Engineer: What is the target, and where does the binder sit on it?

Analyst: It is a sporulation protein from a Leptospiraceae bacterium, possibly just one domain of it. The binder, a nanobody, sits on a surface made mostly of β-strands. No binding has been measured; every structure and outcome here is a computed prediction.

Engineer: The target sequence is: MSLMDSFKSMVGKGLPKVEVKLKKTEAAVLESVKGMATITGGEYPVEIEKIVLYMQTLEENVETSKTHESSSKVGTITFNDYALEVGETIELPFQIKIPKSNLLTSTAIKNFVKVHLSISGQDTFGVCEIKII

The starting nanobody is: QVQLVQSGGGLVQAGGSLRLSCAASVRNSIIVYMGWYRQAPGKQRELVADIYNYGIKNYADSGKGRFTISRDNAKNTVYLQMNRLKPEDTAVYYCHALYLRRKLGDAWGQGTQVTVSS

Analyst: Numbering runs sequentially along each chain, with no antibody scheme. The site includes the target's strand residues L53, G75, I77, Y82 and L92 through Q95, plus F79 in a loop. All the substitutions are in the binder.

Engineer: In CDR1, I30 rests against the target's F79. Does I30V reduce predicted affinity?

Analyst: Yes, predicted affinity falls. V30 still reaches F79, but the binder's N53 loses touch with the target's I77. The shorter side chain may fill this hydrophobic spot less well. The starting design remains the current lead.

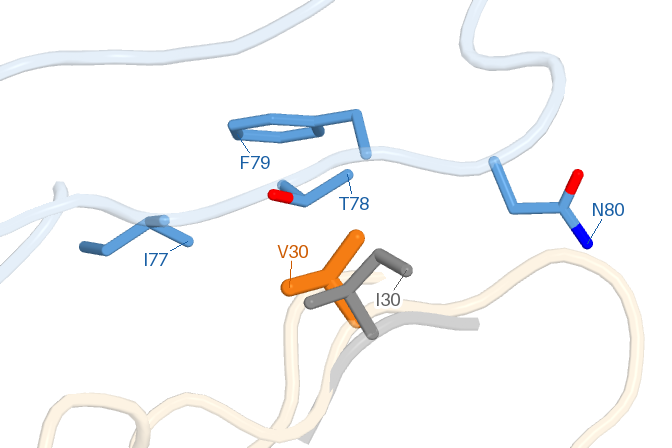
I30V beside the target's I77 and F79, with the old side chain gray, the new one orange and target residues blue. These views use one predicted model apiece and draw its polar contacts as dashes; the text counts only contacts that most of the models share.

Engineer: Take Y54H, N58Q and L104M together. In CDR2, Y54 lies against the target's L53, G75 and I77 and hydrogen-bonds to the Q95 backbone, while N58 also hydrogen-bonds to Q95. In CDR3, L104 touches P93. How does this stack up against the current lead?

Analyst: Far behind in predicted binding, with no reliable placement on the target. Histidine is shorter than tyrosine and may miss the backbone hydrogen bond, but the other substitutions could also be responsible.

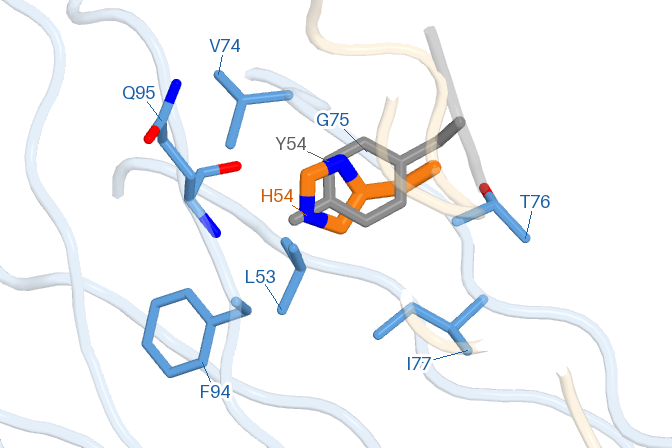
Y54H near the target's L53, G75, I77 and Q95.

Engineer: I56, in CDR2, touches the target's Q95. Is I56F an improvement?

Analyst: Yes, a predicted improvement. F56 covers the target's Q95, I96 and K97, and the binder's V32 gains contact with P93. The ring probably reaches farther along the strand, where even polar side chains offer aliphatic stretches to lie against. This becomes the current lead.

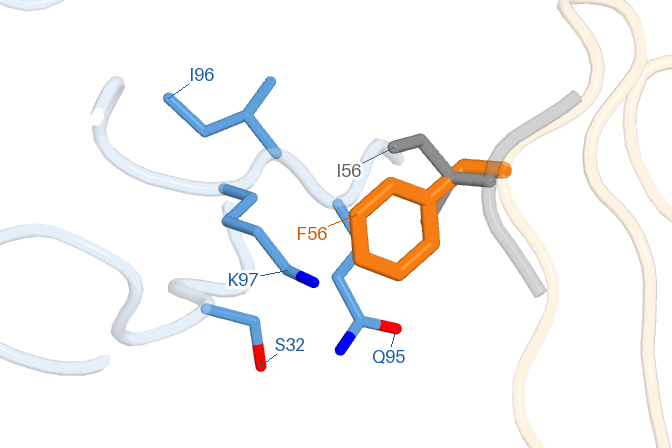
I56F with the target's S32, Q95, I96 and K97.

Engineer: Y52, also in CDR2, sits against the target's F94 and Q95. Does Y52W raise, lower or preserve binding?

Analyst: It raises predicted binding and is carried forward. W52 keeps those contacts, adds P93 and hydrogen-bonds to Q95, although the binder's F56 lets go of I96. The indole's broader face and NH donor plausibly suit a patch that combines proline and glutamine.

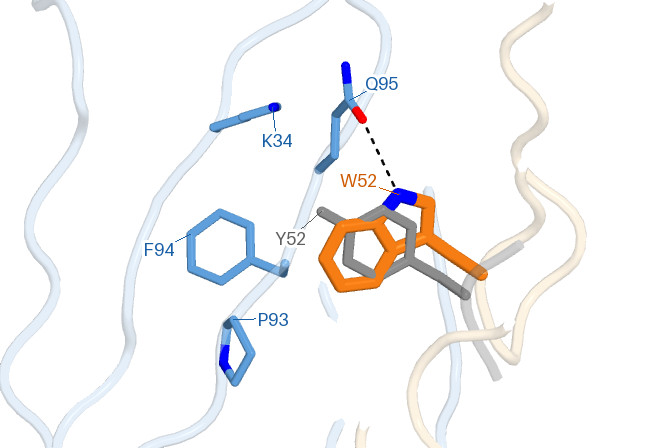
Y52W with the target's P93, F94 and Q95.

Engineer: Now I30T, Y54G and F56K. In the current lead, I30 touches the target's I77 and F79, Y54 lies on L53, G75, I77 and Q95 with its backbone hydrogen bond, and F56 meets S32, Q95 and K97. What happens to binding?

Analyst: Decline, and the predicted drop is large. No dependable complex emerges. Glycine removes the entire tyrosine side chain, threonine adds polarity at a greasy spot, and lysine may repel the target's K97. Any of these could contribute.

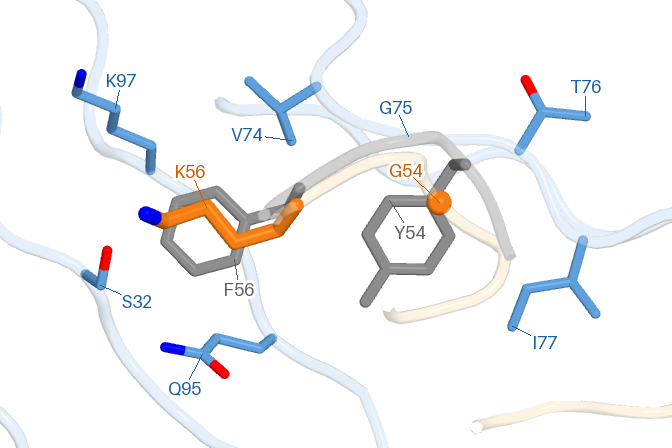
Y54G and F56K near the target's G75, I77, Q95 and K97.

Engineer: Consider V32I, Y54W and F56Y. V32, in CDR1, touches the target's L92, and Y54 and F56 have the contacts just described. Do these substitutions reduce affinity?

Analyst: Yes, predicted affinity decreases. I32 adds the target's I77, and Y56 keeps the contacts phenylalanine had. W54 holds L53 and G75 and gains F94, but loses I77 and Q95, including the backbone hydrogen bond. That loss is a likely cause, though the substitutions are not separated here.

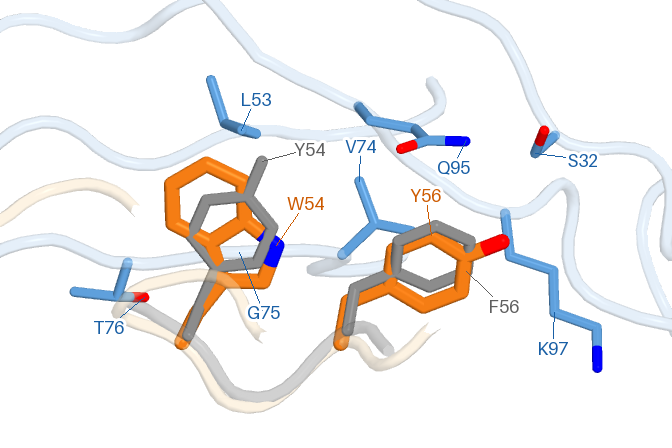
Y54W and F56Y with the target's S32, L53, G75, Q95 and K97.

Engineer: How does V32I alone, at that contact with the target's L92, compare with the current lead?

Analyst: Roughly level in predicted binding, so V32 stays. I32 touches L92 and P93, suggesting room for the extra carbon but little benefit from it. This points to Y54W or F56Y as the source of the previous decline.

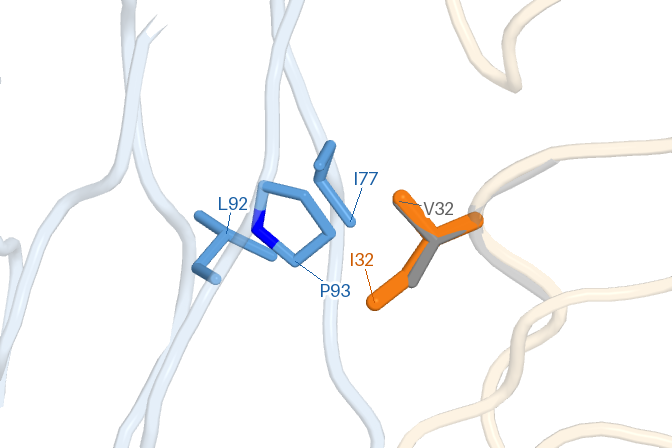
V32I with the target's I77, L92 and P93.

Engineer: Next come I30V, W52Y and N53S. I30 contacts the target's I77 and F79, W52 covers P93 through Q95 with its hydrogen bond, and N53, in CDR2, touches I77. Is this an improvement?

Analyst: No, it is predicted to be a large step backward. V30 loses I77, Y52 loses P93 and the Q95 hydrogen bond, and S53 only grazes I77. The binder's F56 regains I96. Earlier comparisons favored both I30 and W52, so those losses may be adding up.

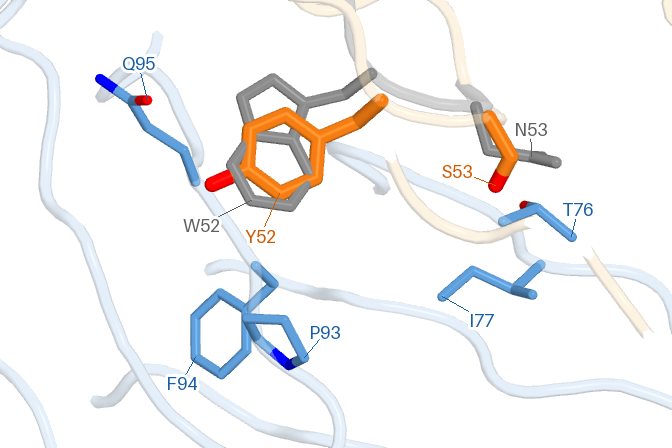
W52Y and N53S with the target's I77, P93, F94 and Q95.

Engineer: What about N28G, I30V and L100I? N28, in CDR1, has no consistent target contact, I30 touches I77 and F79, and L100, in CDR3, touches F79 and I90. Does binding rise, fall or hold?

Analyst: It rises in the prediction, making this the current lead. I100 adds the target's Y82 and L92 to F79 and I90, V30 keeps only F79, and G28 brushes Y82. Isoleucine's branching may fit that hydrophobic cluster better, and glycine may let the loop adjust. Since I30V alone was unfavorable, its companions may compensate for it, but neither is tested separately.

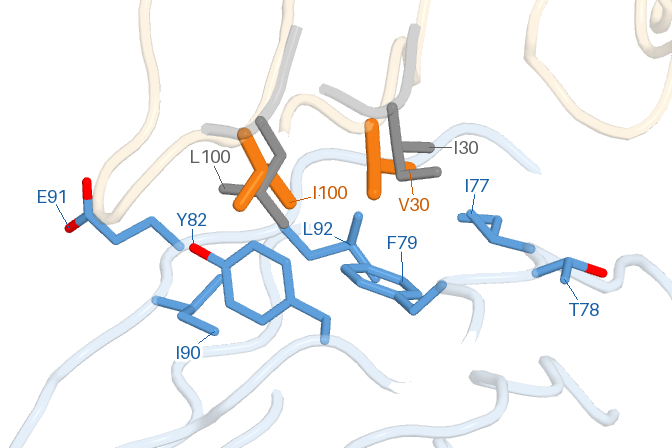
L100I and I30V with the target's I77, F79, Y82, I90 and L92.

Engineer: Take V30Y, Y54N and I100F. V30 touches the target's F79, I100 sits among F79, Y82, I90 and L92, and Y54 keeps its usual contacts and hydrogen bond to Q95. What is the effect?

Analyst: Decline. Predicted binding is far weaker, and the binder's position is uncertain. The new rings could crowd the area around F79, while asparagine lacks tyrosine's reach and flat hydrophobic surface.

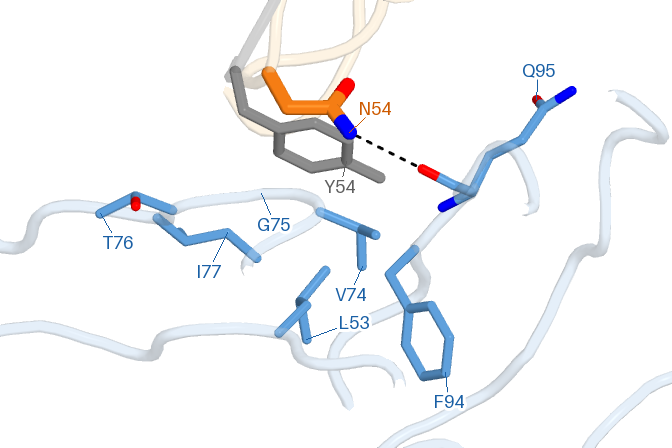
Y54N near the target's L53, G75, I77 and Q95.

Engineer: With N53Y, Y54Q and L104R, the old residues are N53 on the target's I77, Y54 between L53, G75, I77 and Q95, and L104 on E91 and P93. Is affinity reduced?

Analyst: Yes, predicted affinity drops sharply, and no trustworthy arrangement is found. Arginine could in principle pair with the target's E91, but nothing here shows that. Losing the ring at 54 is again a suspect, as is the added bulk at 53.

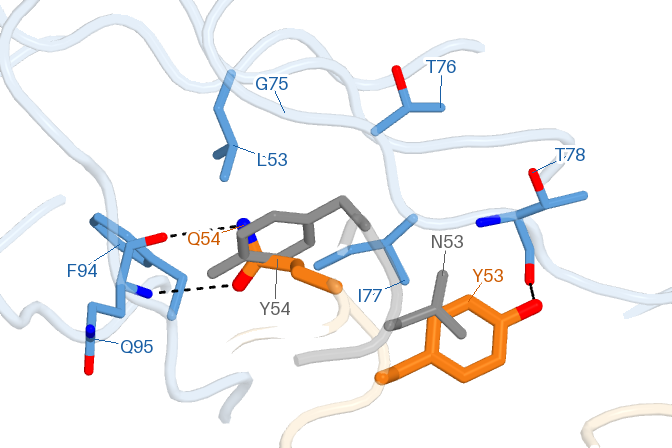
Y54Q and N53Y near the target's L53, G75, I77 and Q95.

Engineer: Now F56L, R101Y and G105L. F56 meets the target's S32, Q95 and K97. In CDR3, R101 just brushes Y82 and G105 makes no lasting contact. How does this design stack up?

Analyst: Ahead in predicted binding, so all three are carried forward. L56 touches Q95, I96 and K97, trading S32 for I96. Y101 still only brushes Y82, and L105 has no regular partner on the target. Leucine may fit the strand well at 56, or the CDR3 substitutions may shape their loop; the contacts do not settle it.

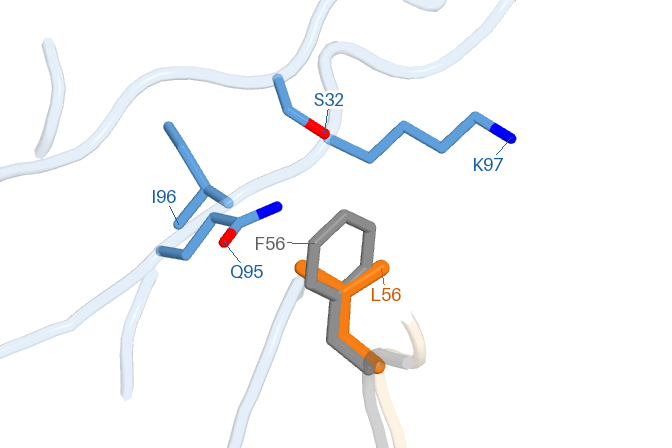
F56L with the target's S32, Q95, I96 and K97.

Engineer: Consider G28K, Y54R and Y101T. G28 and Y101 each graze the target's Y82, while Y54 still lies on L53, G75 and I77 and bonds to the Q95 backbone. Is this better than the current lead?

Analyst: No, predicted binding is much worse, with no credible docking position. Arginine would put a flexible, charged side chain on a largely nonpolar patch. The other substitutions might also disturb their loops.

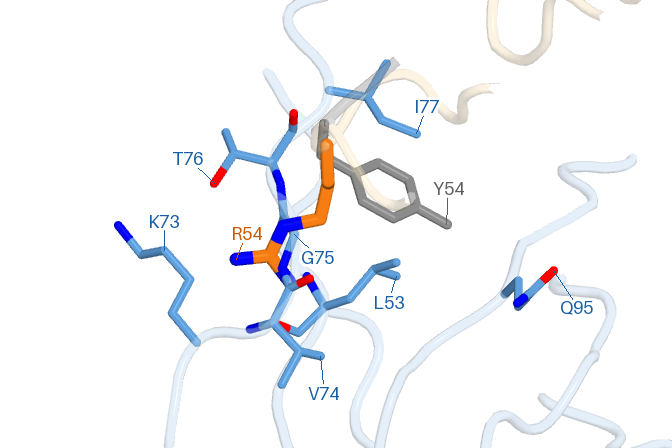
Y54R, laid onto the earlier design's pose, near the target's L53, G75, I77 and Q95.

Engineer: R102, in CDR3, makes a backbone hydrogen bond to the target's Y82. Does R102T raise, lower or preserve binding?

Analyst: It lowers predicted binding, so R102 stays. The hydrogen bond survives, but the binder's V32 loses the target's P93 and its I100 loses L92. Threonine, branched close to the backbone, may shift CDR3 and loosen the nearby packing.

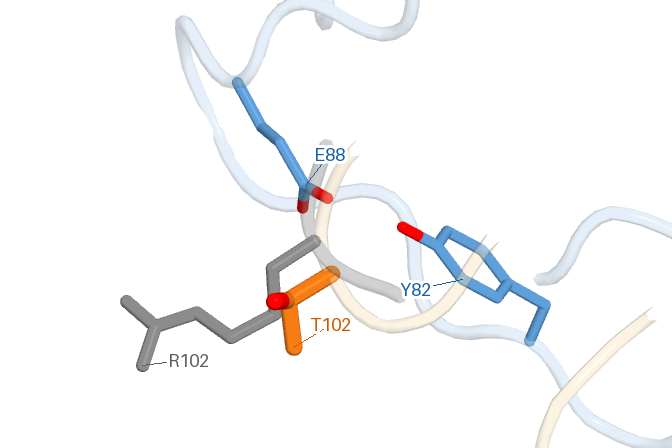
R102T with the target's Y82 and E88.

Engineer: Take S29A, V32I and N53S. S29, in CDR1, has no persistent target contact, V32 touches L92 and P93, and N53 touches I77. What is the effect on binding?

Analyst: None, as far as the prediction shows, and the current lead stands. A29 also makes no regular contact, I32 adds the target's I77, and S53 skims T76 and I77. A small gain at 32 could offset a loss at 53, or both could be neutral.

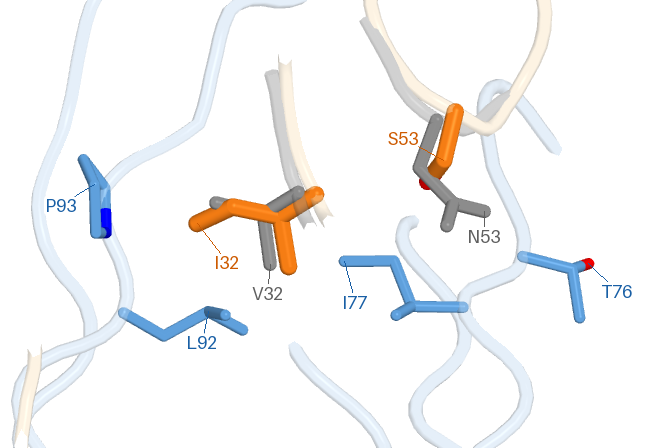
V32I and N53S with the target's T76, I77, L92 and P93.

Engineer: Does N53S alone, replacing the asparagine against the target's I77, reduce affinity?

Analyst: No, predicted affinity is steady, and N53 is retained. S53 makes only glancing contact with I77, so that packing appears to add little. This also makes N53S a less likely cause of the earlier drop with I30V and W52Y.

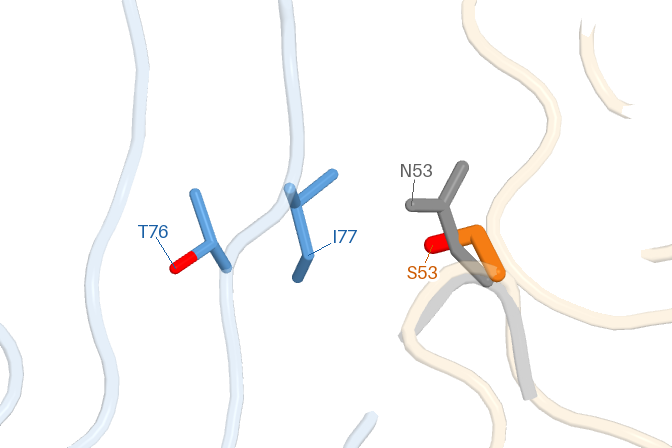
N53S with the target's T76 and I77.

Engineer: Which design is best overall?

Analyst: The one carrying N28G, I30V, Y52W, I56L, L100I, R101Y and G105L. It is predicted to bind far better than the start, with a confidently modelled interface. Its sequence is: QVQLVQSGGGLVQAGGSLRLSCAASVRGSVIVYMGWYRQAPGKQRELVADIWNYGLKNYADSGKGRFTISRDNAKNTVYLQMNRLKPEDTAVYYCHALYIYRKLLDAWGQGTQVTVSS

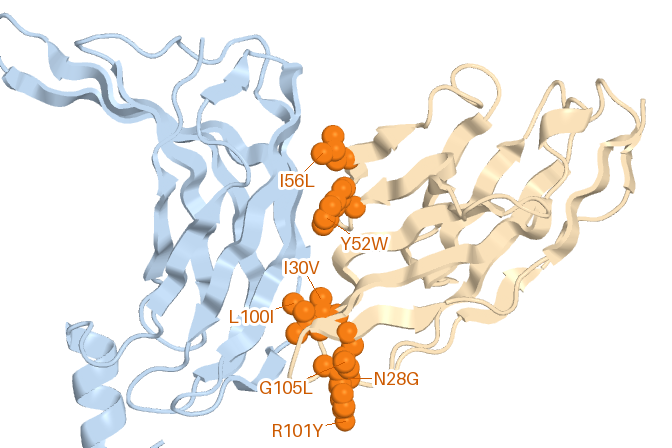
The whole final complex, with the target pale blue, the binder pale orange and side chains that differ from the start as orange spheres.

Engineer: So what does this target want from a binder?

Analyst: The predictions favor a CDR2 that covers the strand around the target's Q95. That means tryptophan at binder position 52 for packing and a hydrogen bond, leucine or phenylalanine at 56, and tyrosine at 54, lying on L53, G75 and I77 while bonding to the Q95 backbone. N58 also hydrogen-bonds to Q95 in the best design.

They also favor aliphatic side chains at binder positions 30, 32 and 100, facing the target's F79, I90, L92 and P93, with L104 beside P93. Valine and isoleucine perform alike at 32, as do asparagine and serine at 53.

They argue against threonine in place of R102, against shortening I30 on its own, and against replacing Y54. That tyrosine is never changed alone, but every design without it has weaker predicted binding, and only the tryptophan version keeps a recognizable pose.